The target was a RimJ/RimL family protein N-acetyltransferase from Streptomyces.

Target sequence: MTVSPHPAHHVGPLVTARLVLRRVRSGDVAAVTRLWTDPLVRQHLGGPVIESVVRIRQRRIVGAPGFHAVVRAEDGVLVGLVTVEDGARNGETEVSYQFLPEHWGQGYAREAVDAVVARVLEGAPSVVALTQEANHPSRRLLEAVGFEHAESFVEWDARQVLYRRRA

Starting minibinder sequence: MSEEEVDKKAEKIVRLFEQFVSGDEDLSIEKLKEKVKKLLEKDPERVFERAMKKVKKSGNKKVMRAFRKFFFGPLVKFFS

Here is the predicted structure of the unmutated complex.
């Protein structure tokens, strides 16, 4: 009897046209910390992460399963983070992503998320993403990579929209 | 900080997340962040680890989800 092979959050190294997605390394921590503290990045995420939680995350992020550094293949610059969480919402795999503002407008998020989702769907029947209703850039990205609006509700003091993509 | 004090602060954190997921309008995200910040001022790693153990032991999936998102997960993402 074959057990289902790998957790959905185990994506492994992925290579796209311009990007390498891999486990977070110690050299990435400064850039990843900016994703947690930059007000533009956190605008629809409840603001900057509080300092004690930043330190808790910093101690655990290197090599953490489900956290993927998105790195530009040409020069090794970290442009973002894609997170995959198995069983996060009603047993479904959830994808999350954050990108540094200086790297917006280059199509990196679409390229990275599309690749991660394709890999997740090799081992899971569906994948979900949650974003605030007001986060129109995030909603446009999800629709562009094949997610469909599934549910709306209030959570975390904001209207949320849940998107789903099926295998 | 003593084991007793760590345990007490961890328990308070768990109760805050229970209150938050129950929909208590008196506990906004802003208030939750302030209260957690205070409970983590001293020995944040020890208090966090104890709270995580308590949340896991509780078996409450809504609390676990909120706890994980607060500490490790983004709620909503930016990109362009």
């Amino acid at each position: 009897m074959t057990v289902s092979p790998h957790p959905a959050h185990h994506v492994g190294p992925l290579v796209t046209a311009r990007l390498v997605l891999r486990r977070v390394r110690s050299g990435d921590v400064a850039a990843v910390t900016r994703l947690w503290t930059d007000p533009l990045v956190r605008q629809h995420l409840g603001g900057p992460v509080i300092e004690s939680v930043v330190r808790i995350r910093q101690r655990r992020i290197v090599g953490a399963p489900g956290f993927h550094a998105v790195v530009r293949a040409e020069d090794g610059v970290l442009v973002g983070l894609v997170t995959v969480e198995d069983g996060a919402r009603n047993g479904e795999t959830e994808v999350s992503y954050q990108f540094l503002p200086e790297h917006w407008g280059q199509g990196y998020a679409r390229e990275a998320v599309d690749a991660v989702v394709a890999r997740v769907l090799e081992g899971a029947p569906s994948v979900v993403a949650l974003t605030q209703e007001a986060n129109h850039p995030s909603r446009r990205l999800l629709e562009a990579v094949g997610f469909e609006h599934a549910e709306s509700f209030v959570e975390w003091d904001a209207r949320q929209v849940l998107y789903r993509r099926r295998a | 900080m003593s084991e007793e004090e760590v345990d007490k602060k961890a328990e308070k954190i768990v109760r805050l997340f229970e209150q938050f997921v129950s929909g208590d309008e008196d506990l906004s995200i802003e208030k939750l962040k302030e209260k957690v910040k205070k409970l983590l001022e001293k020995d944040p790693e020890r208090v966090f680890e104890r709270a995580m153990k308590k949340v896991k032991k509780s078996g409450n999936k809504k609390v676990m989800r909120a706890f994980r998102k607060f500490f490790f997960g983004p709620l909503v993402k930016f990109f362009s």

Every structure and binding outcome here came from computation, and none was measured.

## Mutant 1: F20Y and L40Q

With F20Y and L40Q, the binder was predicted to bind worse than the reference, our best design so far, which here was the starting sequence. On the binder's first helix, Tyr20 lay against target Trp156, as phenylalanine had. On the second, Gln40 hydrogen-bonded to target Ser52, where leucine had packed. Both side chains became more polar, and perhaps the new bond did not repay the cost of shedding water. We kept the reference.

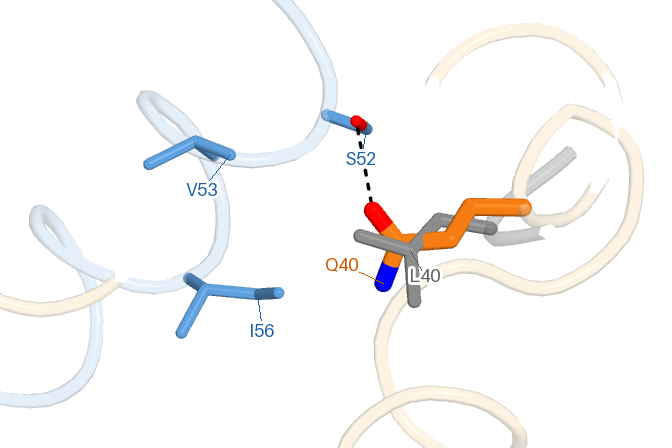
L40Q beside target Ser52, Val53 and Ile56, with the old side chain gray, the new one orange and target residues blue. In every panel, a dashed line is a polar contact in that particular model; only those that persist from model to model count as bonds in the text.

## Mutant 2: L40R and E45Q

For L40R with E45Q, the predicted outcome was a large loss of affinity. Binder Leu40 had rested on target Ser52, and Glu45, on the third helix, had formed a salt bridge with target Arg60. The mutant could not be placed reliably, so its contacts were unknown. Adding a positive charge and removing a negative one plausibly suited this arginine-rich target helix poorly. Neither edit was kept.

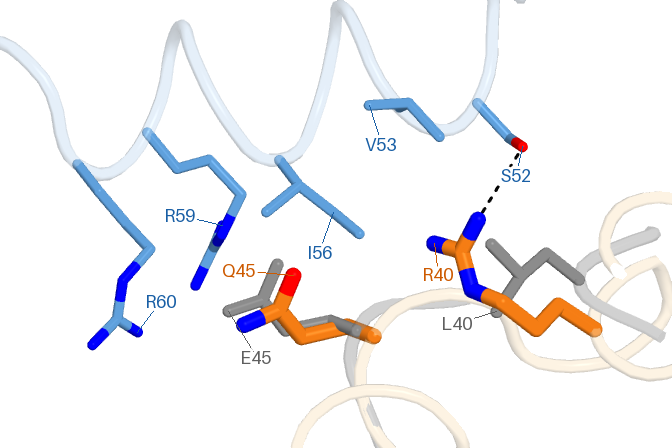
L40R and E45Q with target Ser52, Val53, Ile56, Arg59 and Arg60.

## Mutant 3: R68A and F71Y

What R68A and F71Y did, basically, was reduce predicted binding. On the binder's fourth helix, Ala68 gave up arginine's packing and salt bridge with target Glu85. Tyr71 preserved phenylalanine's contacts, lying on target Val53 and Ile56 with a backbone hydrogen bond to Arg57. The missing salt bridge was the obvious suspect, but the binder also moved, and the edits were not separated. The reference stood.

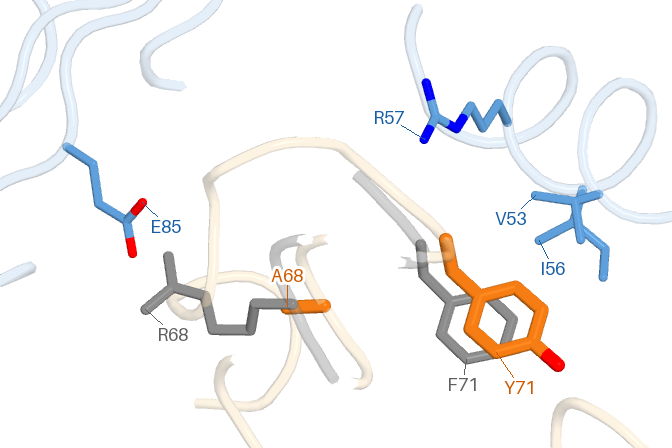
F71Y and R68A near target Val53, Ile56, Arg57 and Glu85.

## Mutant 4: E45L and V76I

Given E45L and V76I, the binder was expected to hold the target less well. Binder Leu45 leaned on target Arg59 but could not replace glutamate's salt bridge to Arg60. The pose changed, and position 76, in the binder's tail loop, moved from target His44 and Leu45 to Leu130. Hydrophobic contact seemed a poor substitute for the charge pair, and we dropped both edits.

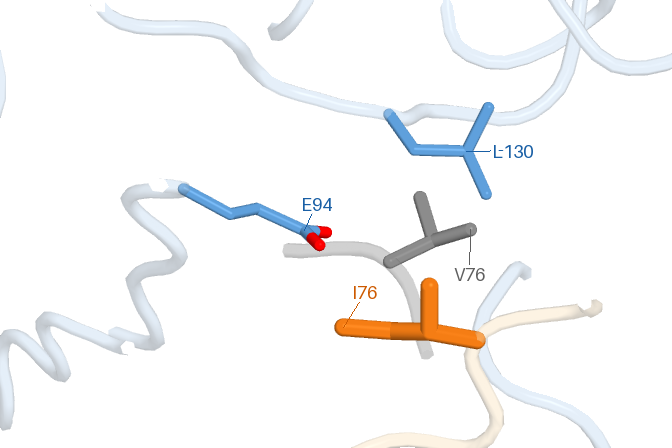
V76I near target Glu94 and Leu130, with the old binder laid onto the new pose.

## Mutant 5: F71K and F79L

For F71K with F79L, the forecast was a steep fall in affinity. Binder Lys71 retained the backbone bond to target Arg57, but left Val53 and Ile56 and brought a positive charge close to Arg60. In the tail, Leu79 met target Trp104 instead of Tyr97 and Ala109. As the binder shifted, its Phe48 and Phe72 also came off target Arg60. Charge repulsion and lost hydrophobic packing probably both hurt, and the reference remained.

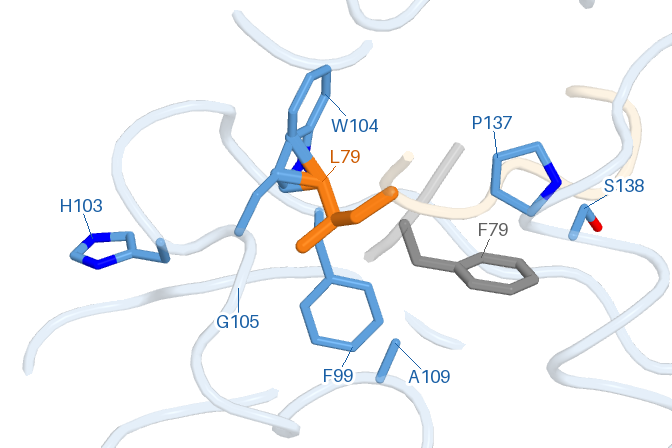
F79L with target Phe99, His103, Trp104 and Ala109.

## Mutant 6: F20Y and F72D

Together, F20Y and F72D weakened modelled binding. Binder Tyr20 stayed on target Trp156 and added hydrogen bonds to Asp157. Asp72, on the fourth helix, only grazed target Arg57 and Phe67, whereas phenylalanine had packed against Arg60. In the altered pose, binder Phe48 lost target Arg60, and binder Phe71 lost target Ile56. So an acid placed near arginines did not guarantee a salt bridge, and the lost packing may have outweighed the new bonds. We kept neither edit.

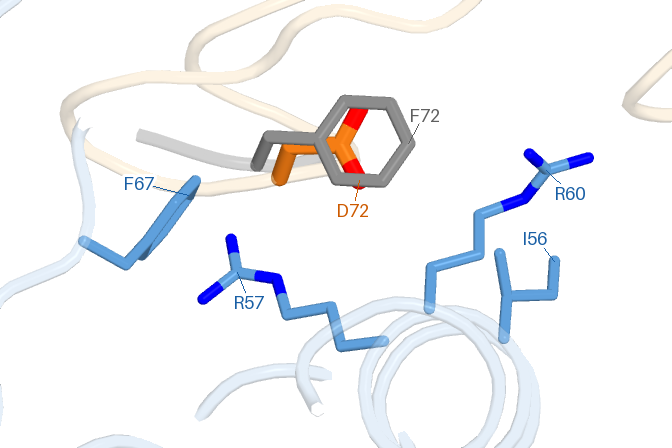
F72D near target Ile56, Arg57, Arg60 and Phe67.

## Mutant 7: F72L and P74Q

With F72L and P74Q, the binder was predicted to bind far better. Binder Leu72 gave up phenylalanine's packing on target Arg60 and only brushed that residue, Ile56, Arg57 and Phe67. In the following loop, Gln74 lay against target Thr83, whereas proline had lain against Gln98. These contacts hardly explained so large a gain. The binder did resettle, perhaps helped by a smaller side chain or a backbone freed of proline's ring. This mutant became the reference.

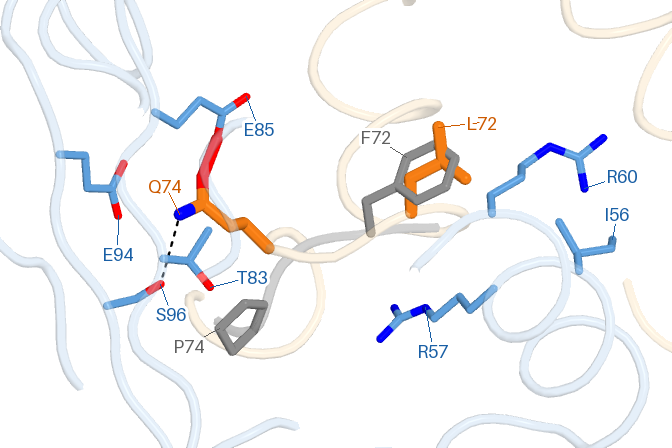
P74Q and F72L with target Ile56, Arg57, Arg60, Thr83 and Glu85.

## Mutant 8: K37N and E45T

For K37N with E45T, the computed outcome was a loss of affinity. On the binder's second helix, Lys37 had scarcely reached target Ile50, while asparagine packed there and hydrogen-bonded to Ser52. But binder Glu45 had by now formed salt bridges with both target Arg59 and Arg60, and threonine, in a shifted pose, managed only a hydrogen bond to Arg59. This again suggested that the negative charge mattered. The reference was unchanged.

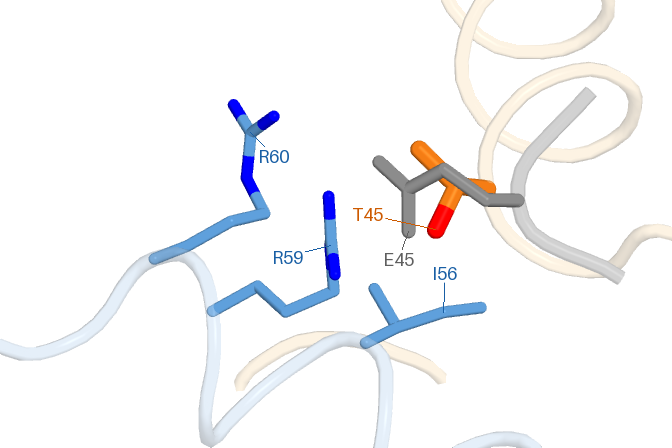
E45T beside target Ile56, Arg59 and Arg60.

## Mutant 9: F20K and P44A

What F20K and P44A did was boost predicted binding. Binder Lys20 still packed on target Trp156 and added a salt bridge to Asp157. Lysine suited the spot, with a carbon chain for the ring and a charged tip for the acid. Binder Leu32 also gained contact with that tryptophan. On the third helix, Pro44 had just skimmed target Ser52 and Ile56, and alanine made no lasting contact. The salt bridge was the likelier cause, though alanine might have steadied the helix. We carried both edits into a new reference.

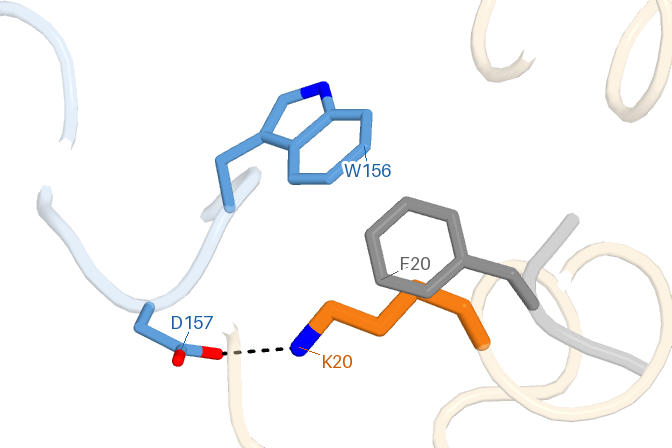
F20K beside target Trp156 and Asp157.

## Mutant 10: K69G and G73K

Once K69G and G73K were made, the binder was expected to bind worse. Binder Lys69 had made a backbone hydrogen bond to target Arg57, but glycine only approached it. Position 73, in the loop, had little contact either way, and the pose moved. Glycine may have loosened the fourth helix, or lysine may have restricted a turn that needed flexibility. Both edits were discarded.

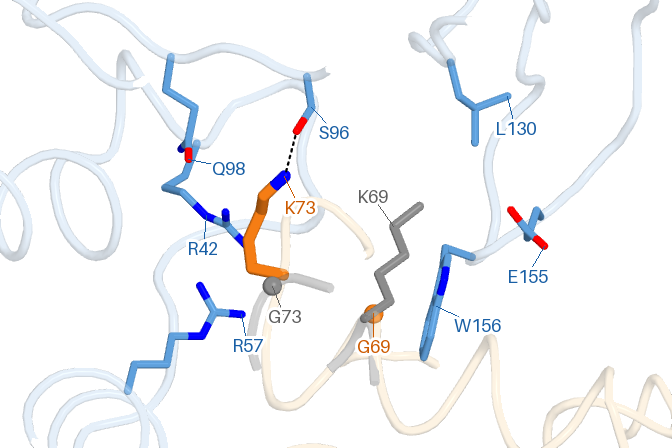
K69G and G73K with target Arg57, Ser96, Gln98 and Trp156.

## Mutant 11: I29Y and F48Y

For I29Y with F48Y, the prediction was essentially no change in affinity. On the binder's second helix, Tyr29 retained its contact with target Trp156 and its backbone bond to Asp157, while trading packing on Asp157 for Gly46. Binder Tyr48 covered target Ile56 and Arg60 just as phenylalanine had. Although binder Val36 slipped off target Ile50, the main contacts survived, which probably explained the tie. We stayed with the reference.

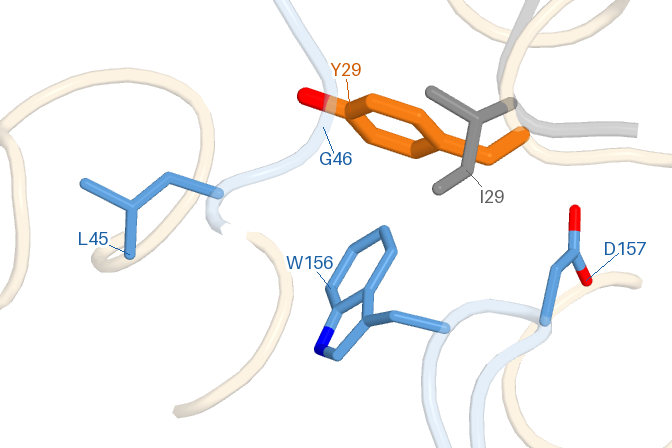
I29Y with target Leu45, Gly46, Trp156 and Asp157.

## Mutant 12: F70M and K77R

The effect of F70M and K77R was to reduce computed binding. Binder Phe70, on the fourth helix, had reached both target Val53 and Trp156, whereas methionine kept only the backbone bond to Arg57. In the tail, Arg77 lost lysine's contact with target Pro65, and the binder repositioned. A flexible methionine seemed unable to span those two target sites as the ring had. Neither edit went forward.

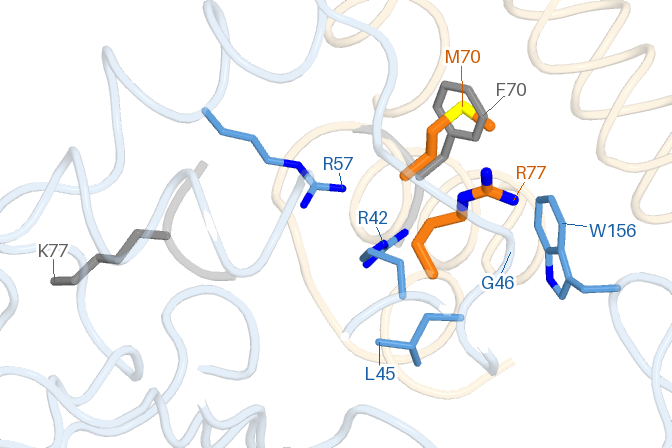
K77R and F70M near target Arg42, Leu45, Arg57 and Trp156, with the old binder laid onto the new pose.

## Mutant 13: A66G and F78V

With A66G and F78V, the binder was predicted to bind about equally well. On its fourth helix, glycine reduced alanine's packing on target Trp156 to a light touch. In its tail, Phe78 had hardly met target Arg60, and valine found no stable partner. Apparently neither side chain had contributed much. The reference stayed.

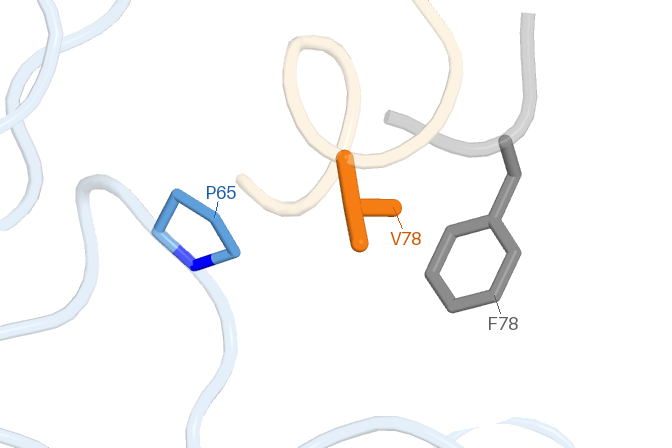
F78V and target Pro65, with the old binder laid onto the new pose.

## Mutant 14: A66V and K77Y

For A66V with K77Y, the modelled outcome was roughly unchanged affinity. Binder Val66 sat on target Trp156 as alanine had, while Tyr77 let go of target Pro65. That lost contact seemed to cost little, which pointed toward F70M as the main problem in mutant 12, without isolating it. We retained the reference.

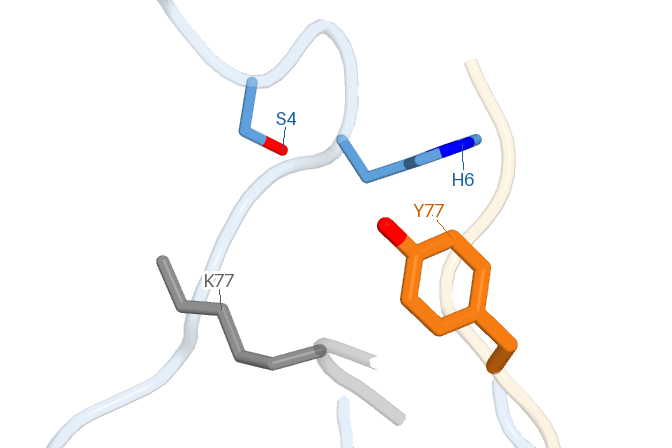
K77Y with target Ser4 and His6, the old binder laid onto the new pose.

## Mutant 15: I29V and F71M

What I29V and F71M did was leave predicted binding about as it was. Binder Val29 preserved isoleucine's contacts with target Trp156 and Asp157. Binder Met71 held on to target Val53 and the backbone bond to Arg57, but lost Ile56. With the pose displaced, binder Phe70 left target Val53, and binder Gln74 left target Glu85. The contacts did not explain why these losses cost so little, though methionine at least kept position 71 hydrophobic. The reference held.

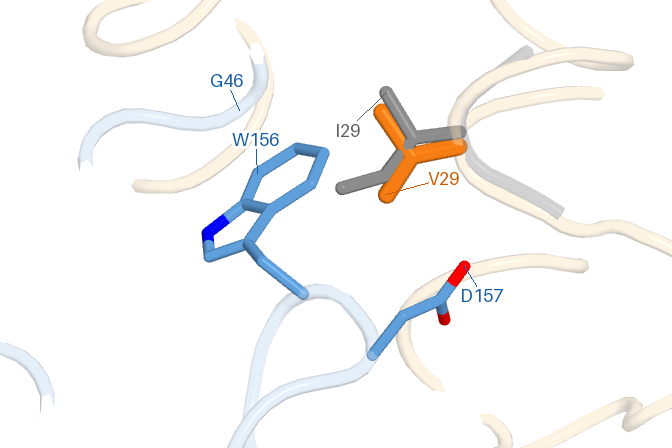
I29V with target Gly46, Trp156 and Asp157.

## What the target wanted

The best design was mutant 9, carrying F20K, P44A, F72L and P74Q. It had a confidently modelled interface and was predicted to bind far better than the start.

Final sequence: MSEEEVDKKAEKIVRLFEQKVSGDEDLSIEKLKEKVKKLLEKDAERVFERAMKKVKKSGNKKVMRAFRKFFLGQLVKFFS

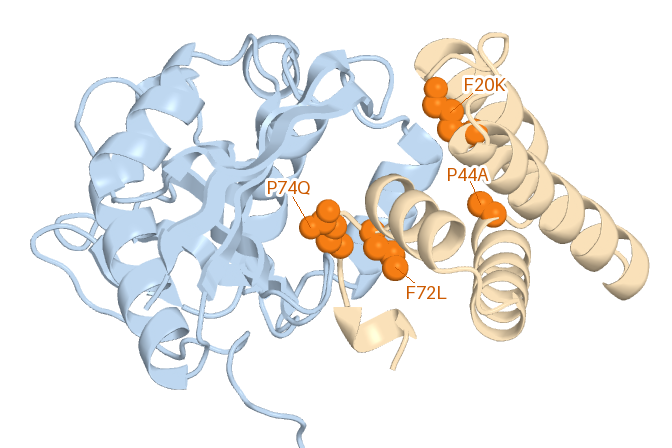
The final complex, with the target pale blue, the binder pale orange and side chains that differ from the start as orange spheres.

Because edits came in pairs, the lessons for single positions were inferences. Along the target's arginine-rich helix, the predictions favored acids at binder positions 45 and 49, facing Arg59 and Arg60. They also favored an aromatic ring at binder 48 over target Ile56 and Arg60, leucine at 40 on Ser52, phenylalanine at 70 spanning Val53 and Trp156, and phenylalanine or methionine at 71. The binder's backbone at 69 to 71 held target Arg57.

Around target Trp156 and Asp157, the predictions favored lysine at binder 20 and hydrophobic packing from 29 and 32. Binder Arg68 paired with target Glu85, and the largest predicted gain came from binder Leu72 and Gln74 together. Binder positions 29, 66, 77 and 78 appeared tolerant.

The changes to avoid, as far as the predictions went, were neutralizing binder Glu45, putting positive charge at 40 or 71, placing aspartate at 72, and giving up packing or salt bridges for extra hydrogen bonds.